# Designing a minibinder against a PTS EIIA type-4 domain

A surface that mixes charged, polar and nonpolar groups poses a chemical problem: a binder must cover the greasy parts without stranding the polar ones away from water. The site here, on a PTS EIIA type-4 domain-containing protein from a Gemmatimonadaceae bacterium, combines an arginine-rich helix with neighboring loops. Every structure and outcome below is a computational prediction, and none is a measurement.

Target sequence: MSDMEGRPLALVIGHKDFASGIVSAVIAITGRADLFRTASNYGLDTRAAEALVRDAIADGVVIVFTDLPAGSTTMAARRAQRDHPEVTVVTGVSLPVLLDYAFATPGTEHAADAAVEKGRAAMMVARGTVRAD

Starting 80-residue minibinder: MNNKEFMSYLLKVLLKELGDLKVEDKDEDMLVLKDSEGNEYYISVAGGQFFVSTESEKALEMLEKIRKIVEKEVKEWKKQ

In silico complex, binder last:
Amino acid sequence: MSDMEGRPLALVIGHKDFASGIVSAVIAITGRADLFRTASNYGLDTRAAEALVRDAIADGVVIVFTDLPAGSTTMAARRAQRDHPEVTVVTGVSLPVLLDYAFATPGTEHAADAAVEKGRAAMMVARGTVRAD
Amino acid sequence: MNNKEFMSYLLKVLLKELGDLKVEDKDEDMLVLKDSEGNEYYISVAGGQFFVSTESEKALEMLEKIRKIVEKEVKEWKKQ
Repeated sequence: MSDMEGRPLALVIGHKDFASGIVSAVIAITGRADLFRTASNYGLDTRAAEALVRDAIADGVVIVFTDLPAGSTTMAARRAQRDHPEVTVVTGVSLPVLLDYAFATPGTEHAADAAVEKGRAAMMVARGTVRAD
Repeated sequence: MNNKEFMSYLLKVLLKELGDLKVEDKDEDMLVLKDSEGNEYYISVAGGQFFVSTESEKALEMLEKIRKIVEKEVKEWKKQ
């Protein structure tokens, strides 16, 4: 989702190339390059990573997706959230989560909860079967 | 016990079992510890699951010690 000026209302922040990589897949699937802002903690301490999140919030971001539930990216997002309790943090993001969130109607209440539920449902173990004749 | 109580208990165990760690930050479901060299360790426990990480390759030995304790304590907590 993005605002009327085309600025993304969502941030993906992760380790190394996680955010740019997963968002590149979103772009390939949706054709939309304007849905998610990306950031990396590469070369940053936690304070600097927090500043990236705070800058994104100041630019209108209302939801932050992180790669791990425990790590500098999530701590940065949660610290920024302490001063912006209206901002949602979703940890451990996957491509299905981002895709479901991307297709949500703008302004949909609980869009993050629905995306997370879809992402959890997408995680399954498919075991091979031996065809019996 | 609830998650907040467990995190407080877990912190006490970690500080007792492992030297050279101090609390850098704490929340109901997250804990950040720092050693004397400035390495940070991130611990999340929620819903009977745990995740641990560090940003420093030099800190992998301590991370493994943290992981083993957290895993043991979470498993014991789940039995209750």

The binder faces the site with a four-stranded sheet. Each variant is made from, and compared with, the reference, meaning the best design so far.

1. What happens with E24D, E40P and F51P, in strands 1, 3 and 4? The combination is predicted to be strongly deleterious, yielding no reliable complex. In the reference, binder Glu24 grazes target Arg79, Glu40 hydrogen-bonds to target Thr46, and Phe51 rests on target Pro69. Proline lacks a backbone NH, so two of them may disrupt the sheet.

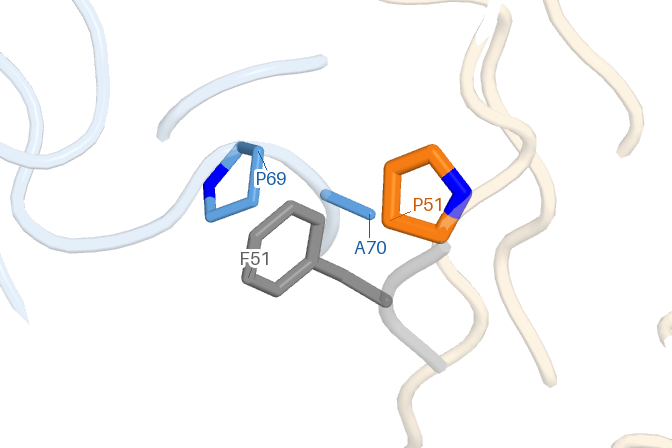
F51P near target Pro69 and Ala70, with the old side chain gray, the new one orange and target residues blue. Each close-up shows one of several predicted models, with close polar atoms joined by dashes; some don't hold up in repeat predictions, and the text doesn't count them.

2. How does the binder fare with D27E in strand 1 and S44A in strand 3? The pair is predicted to be beneficial, and this variant becomes the reference. The longer Glu27 keeps the salt bridges to target Arg78 and Arg82 and adds packing against Arg78, while binder Lys26 gains a backbone hydrogen bond to Arg82. Ala44 retains contact with target Ala70 but leaves Pro69. Extra reach or removal of a hydroxyl from a nonpolar contact could explain the gain.

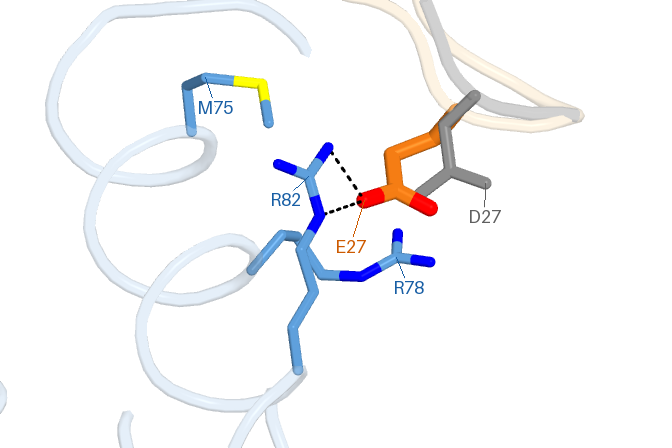
D27E with target Met75, Arg78 and Arg82.

3. What follows from M30L in strand 2, Y42F in strand 3 and E55D in a loop? Together they are predicted to be beneficial, and all are carried forward. Binder residue 30 stays on target Met75 and shifts from Thr74 to Ala70. Phe42 covers target Ala70, Gly71, Ser72 and Met75 as tyrosine did, with no hydroxyl to accommodate. Asp55 packs less than glutamate but preserves the hydrogen bonds to target His15 and Ser72. Their separate contributions are unknown.

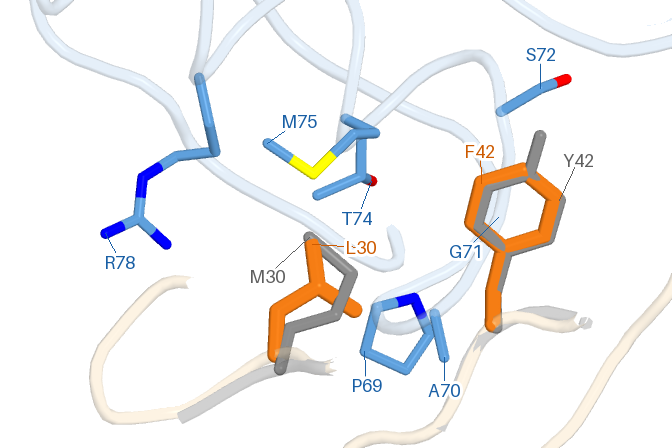
Y42F and M30L with target residues including Ala70, Gly71, Ser72 and Met75.

4. What is the effect of E27I in strand 1 with A44Y in strand 3? This variant is predicted to be deleterious. Ile27 packs along target Met75, Arg78, Arg79 and Arg82 but cannot form salt bridges, and Tyr44 moves from target Ala70 to Pro69. Binder Glu28 replaces Asp29 as a partner for Arg78, and the Lys26 hydrogen bond disappears. Added packing may not repay the lost charge pairing.

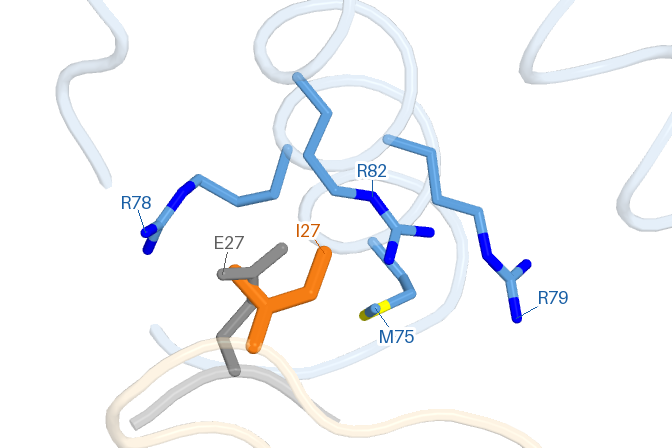
E27I with target Met75, Arg78, Arg79 and Arg82.

5. How do F51L in strand 4 and D55E in the loop perform? They are predicted to be deleterious. Leu51 still sits on target Pro69, and Glu55 keeps the bonds to target His15 and Ser72 while adding packing and a bond to the Ser72 backbone. However, binder Leu30 leaves target Ala70 and Phe42 leaves target Met75, suggesting that the sheet sits less well.

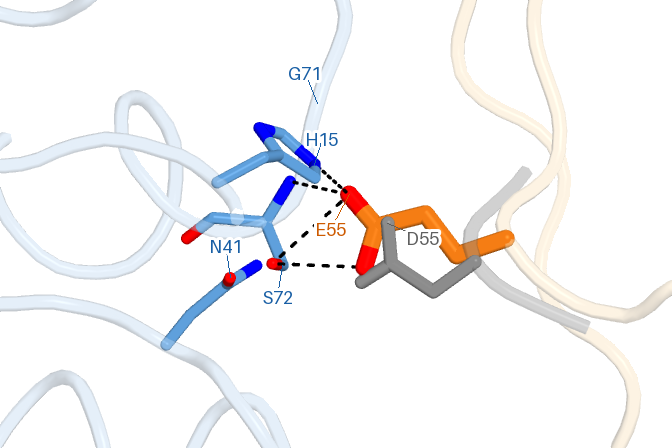
D55E with target His15, Asn41, Gly71 and Ser72.

6. What comes of D25N and E27F, both in strand 1? The result is predicted to be deleterious. Asn25 stays on target Met75 but trades salt bridges with Arg79 and Arg82 for a hydrogen bond to Arg79. Phe27 lies against target Arg78 and Arg82 without balancing their charge, and binder Lys26 loses its backbone bond. The arginines appear to prefer carboxylate partners.

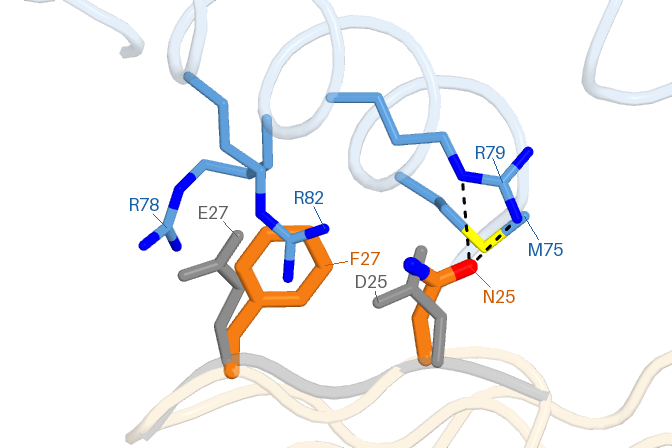
E27F and D25N with target Met75, Arg78, Arg79 and Arg82.

7. Where does K26P in strand 1, with F42L and I43K in strand 3, lead? The set is predicted to be strongly deleterious, and no dependable binding mode emerges. In the reference, the Lys26 backbone bonds to target Arg82, Phe42 spans target Ala70 to Ser72 plus Met75, and Ile43 only brushes Ala70. Proline could distort the strand, leucine offers less flat surface, and lysine could disturb the binder's own packing.

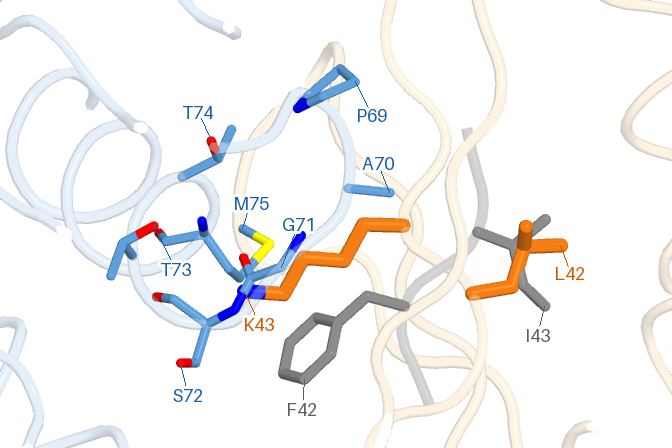
F42L and I43K, laid onto the earlier design's pose, near target Pro69 through Met75.

8. What about D29N in a loop and V32I in strand 2? These modest changes are predicted to be strongly deleterious, leaving the binder's placement uncertain. Binder Asp29 had paired with target Arg78, and Val32 had packed on target Met75. Asparagine removes the charge, while isoleucine may crowd the methionine.

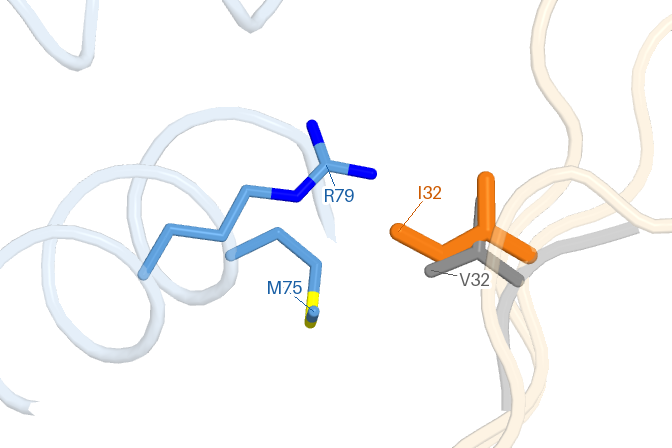
V32I with target Met75 and Arg79.

9. How does V32I fare alongside E27K in strand 1? This pair is also predicted to be strongly deleterious, with no credible complex. Lysine puts a positive charge where binder Glu27 paired with target Arg78 and Arg82, so repulsion is plausible. Both variants with Ile32 also remove an acid, so its own cost remains unclear.

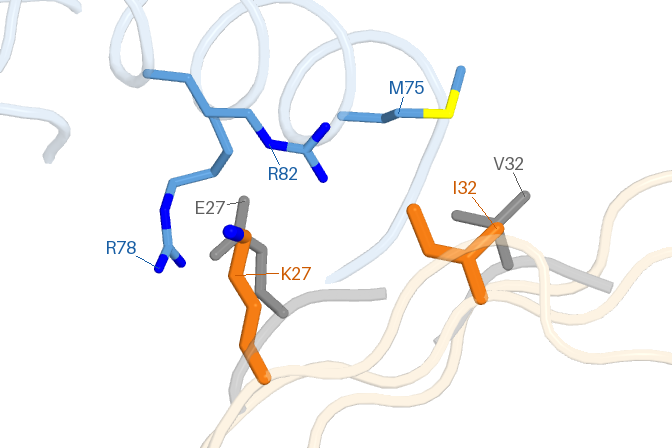
E27K and V32I with target Met75, Arg78 and Arg82.

10. What do F42Y in strand 3 and F51I in strand 4 do? They are predicted to be strongly deleterious. Tyr42 keeps target Ala70, Gly71 and Ser72 but loses Met75. Ile51 touches target Ala70 as well as Pro69, while binder Leu30 leaves Ala70. The nonpolar packing seems to shift, though these changes hardly explain so large a drop.

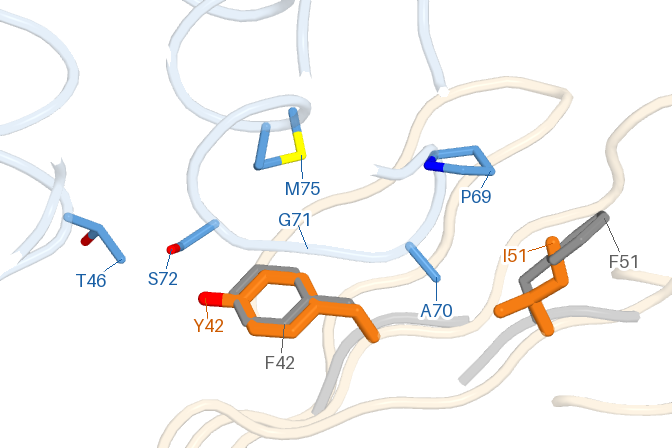
F42Y and F51I with target residues including Pro69, Ala70 and Met75.

11. What results from A44L in strand 3 and D55R in the loop? The variant is predicted to be strongly deleterious and cannot be placed with confidence. Leucine may be too bulky where binder Ala44 met target Ala70. Arginine, long and positive, is a poor substitute for the short acid that bonded to target His15 and Ser72.

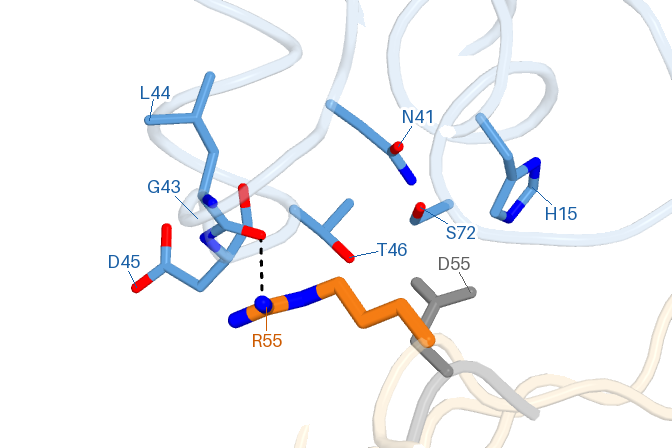
D55R with target residues including His15, Asn41, Leu44 and Ser72.

12. What if L30E in strand 2 accompanies F42Y and F51I? The trio is predicted to be strongly deleterious, with no reliable pose. Glutamate brings charge to where binder Leu30 packed on target Ala70 and Met75, and burying it is probably costly. The other two substitutions already fared poorly without it.

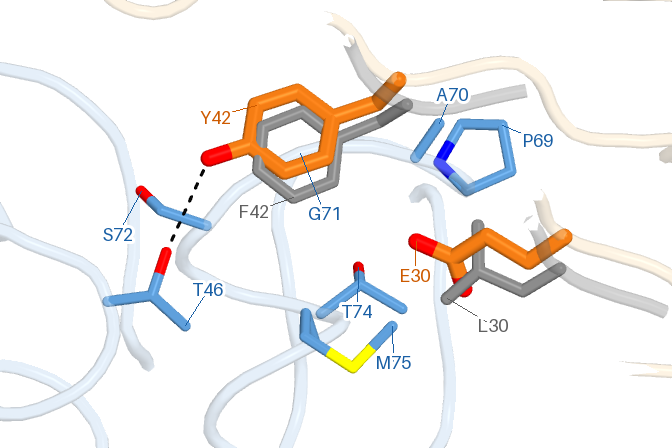
F42Y and L30E with target residues including Ala70, Thr74 and Met75.

13. How does the design respond to D25Y in strand 1 and L30Q in strand 2? The change is predicted to be deleterious. Tyr25 packs on target Met75, Arg79 and Arg82 but forfeits the aspartate's salt bridges. Gln30 keeps Met75 and exchanges Ala70 packing for a hydrogen bond to the target's Pro69 backbone. Binder Glu27 also loses Arg78, and Lys26 loses Arg82, again pointing to weakened arginine pairing.

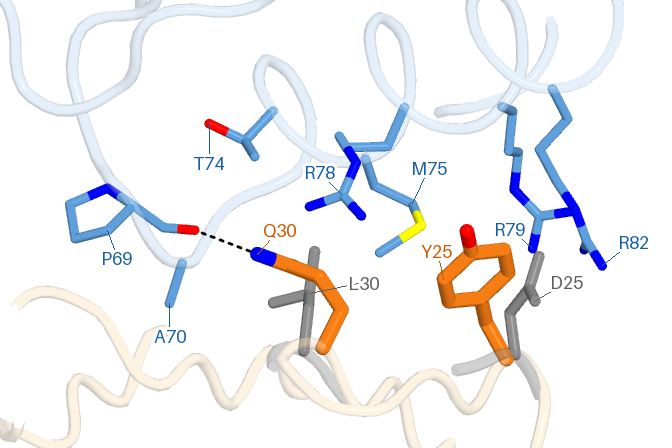
D25Y and L30Q with target residues including Pro69, Met75, Arg79 and Arg82.

14. What happens when F51M in strand 4 joins D55R? The pair is predicted to be strongly deleterious. Met51 spreads from target Pro69 onto Leu68 and Ala70, while Arg55 abandons target His15 and Ser72 for the target's Leu44 backbone. Binder Leu30 loses Ala70 and Phe42 loses Met75, so the new contacts seem poor compensation.

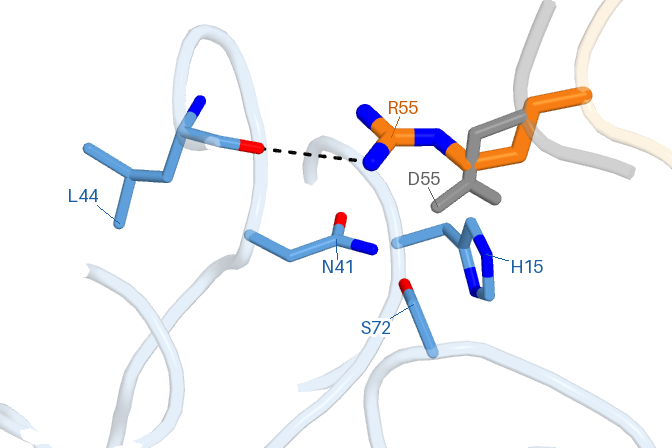
D55R with target His15, Asn41, Leu44 and Ser72.

15. And D55R with I43V in strand 3? This combination is predicted to be deleterious. Val43, like isoleucine, only skims target Ala70. Arg55 bonds to the backbone of target Asn41 and Leu44 instead of to His15 and Ser72. Losing those original bonds is the likelier cause, consistent with the other Arg55 variants.

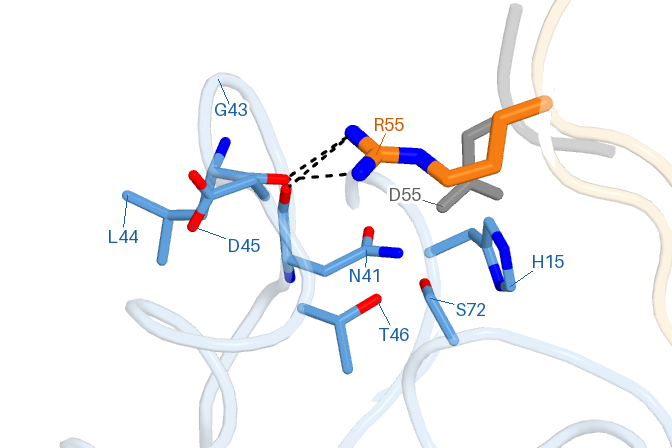
D55R with target residues including His15, Asn41, Leu44 and Ser72.

16. What is the outcome of V32A in strand 2 and G47D in a loop? The pair is predicted to be beneficial and enters the reference. Ala32 only grazes target Met75, on which valine had packed, and binder residue 47 makes no lasting target contact before or after. The contacts do not explain the gain, although more room for Met75 or a steadier loop might.

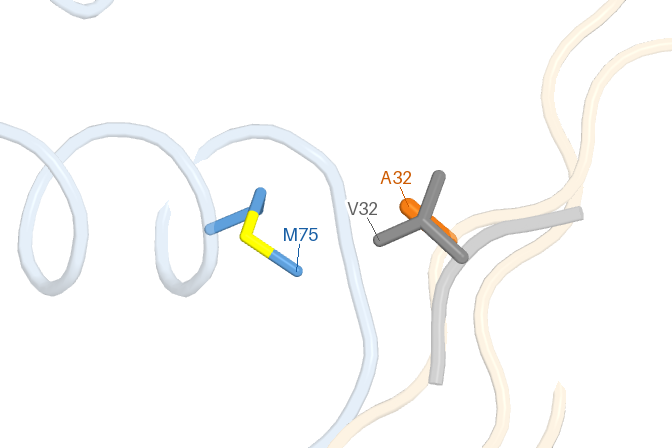
V32A with target Met75.

17. How do N3Q in helix 1 and V52T in strand 4 compare with this reference? They are predicted to be deleterious. Binder residue 3 has no steady target contact in either form. Thr52 loses valine's faint touch on target Ala70, and binder Leu30 slips off target Thr74, which it reaches in this reference. Such small changes explain little; polar threonine may unsettle the binder's own packing.

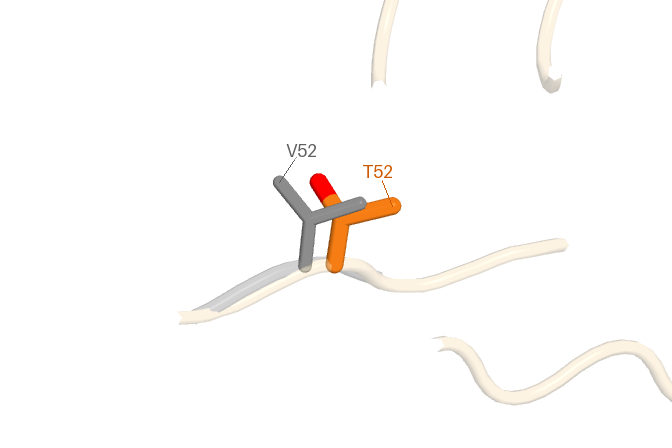
V52T, with no target residue close enough to be drawn.

18. What do N2K near the N terminus, I43V in strand 3 and F51Y in strand 4 produce? The set is predicted to be deleterious. Binder residue 2 still has no steady target contact, Val43 still skims target Ala70, and Tyr51 stays on target Pro69, which binder Ala44 now also touches. These nearly unchanged contacts leave the cause unresolved.

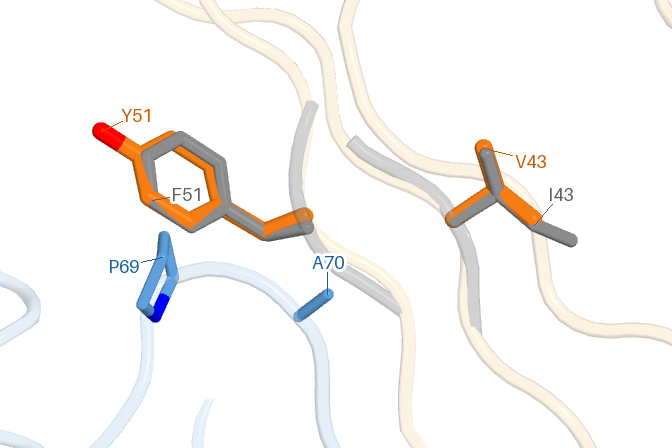
F51Y and I43V with target Pro69 and Ala70.

The best design overall is variant 16, carrying D27E, M30L, V32A, Y42F, S44A, G47D and E55D. It has a confidently modelled interface and is predicted to be a large improvement on the start.

Final sequence: MNNKEFMSYLLKVLLKELGDLKVEDKEEDLLALKDSEGNEYFIAVADGQFFVSTDSEKALEMLEKIRKIVEKEVKEWKKQ

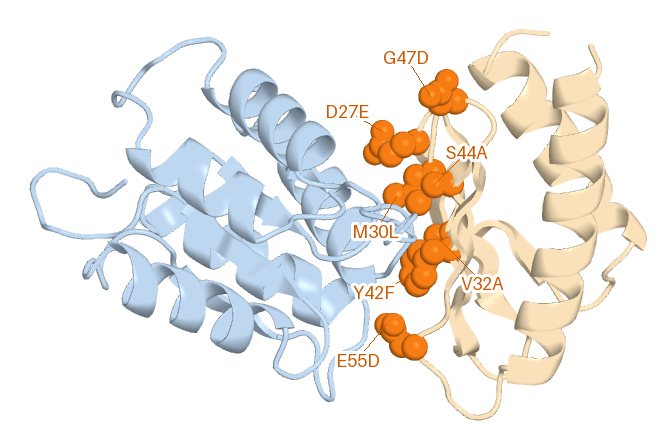
The whole final complex, with the target pale blue, the binder pale orange and side chains that differ from the start as orange spheres.

What does this target want from a binder? Because the substitutions came in groups, preferences at single positions are inferences. Opposite target Arg78, Arg79 and Arg82, the predictions favor an acidic edge of binder Glu24, Asp25, Glu27 and Asp29, supported by the Lys26 backbone. Over the target surface from Pro69 to Met75, they favor nonpolar Leu30, Phe42 and Phe51, with small alanines at 32 and 44. Hydrogen bonds complete the interface: binder Asp55 to target His15 and Ser72, binder Ser53 to the target's Ala70 backbone, and binder Glu40 to target Thr46.

The predictions disfavor neutralizing or reversing the acids at 25, 27 and 29, adding bulk at 32 or 44, placing polar groups at 30 or arginine at 55, and putting proline in the strands. Every variant that replaces Phe51 is also predicted to be deleterious, even when it gains new contacts.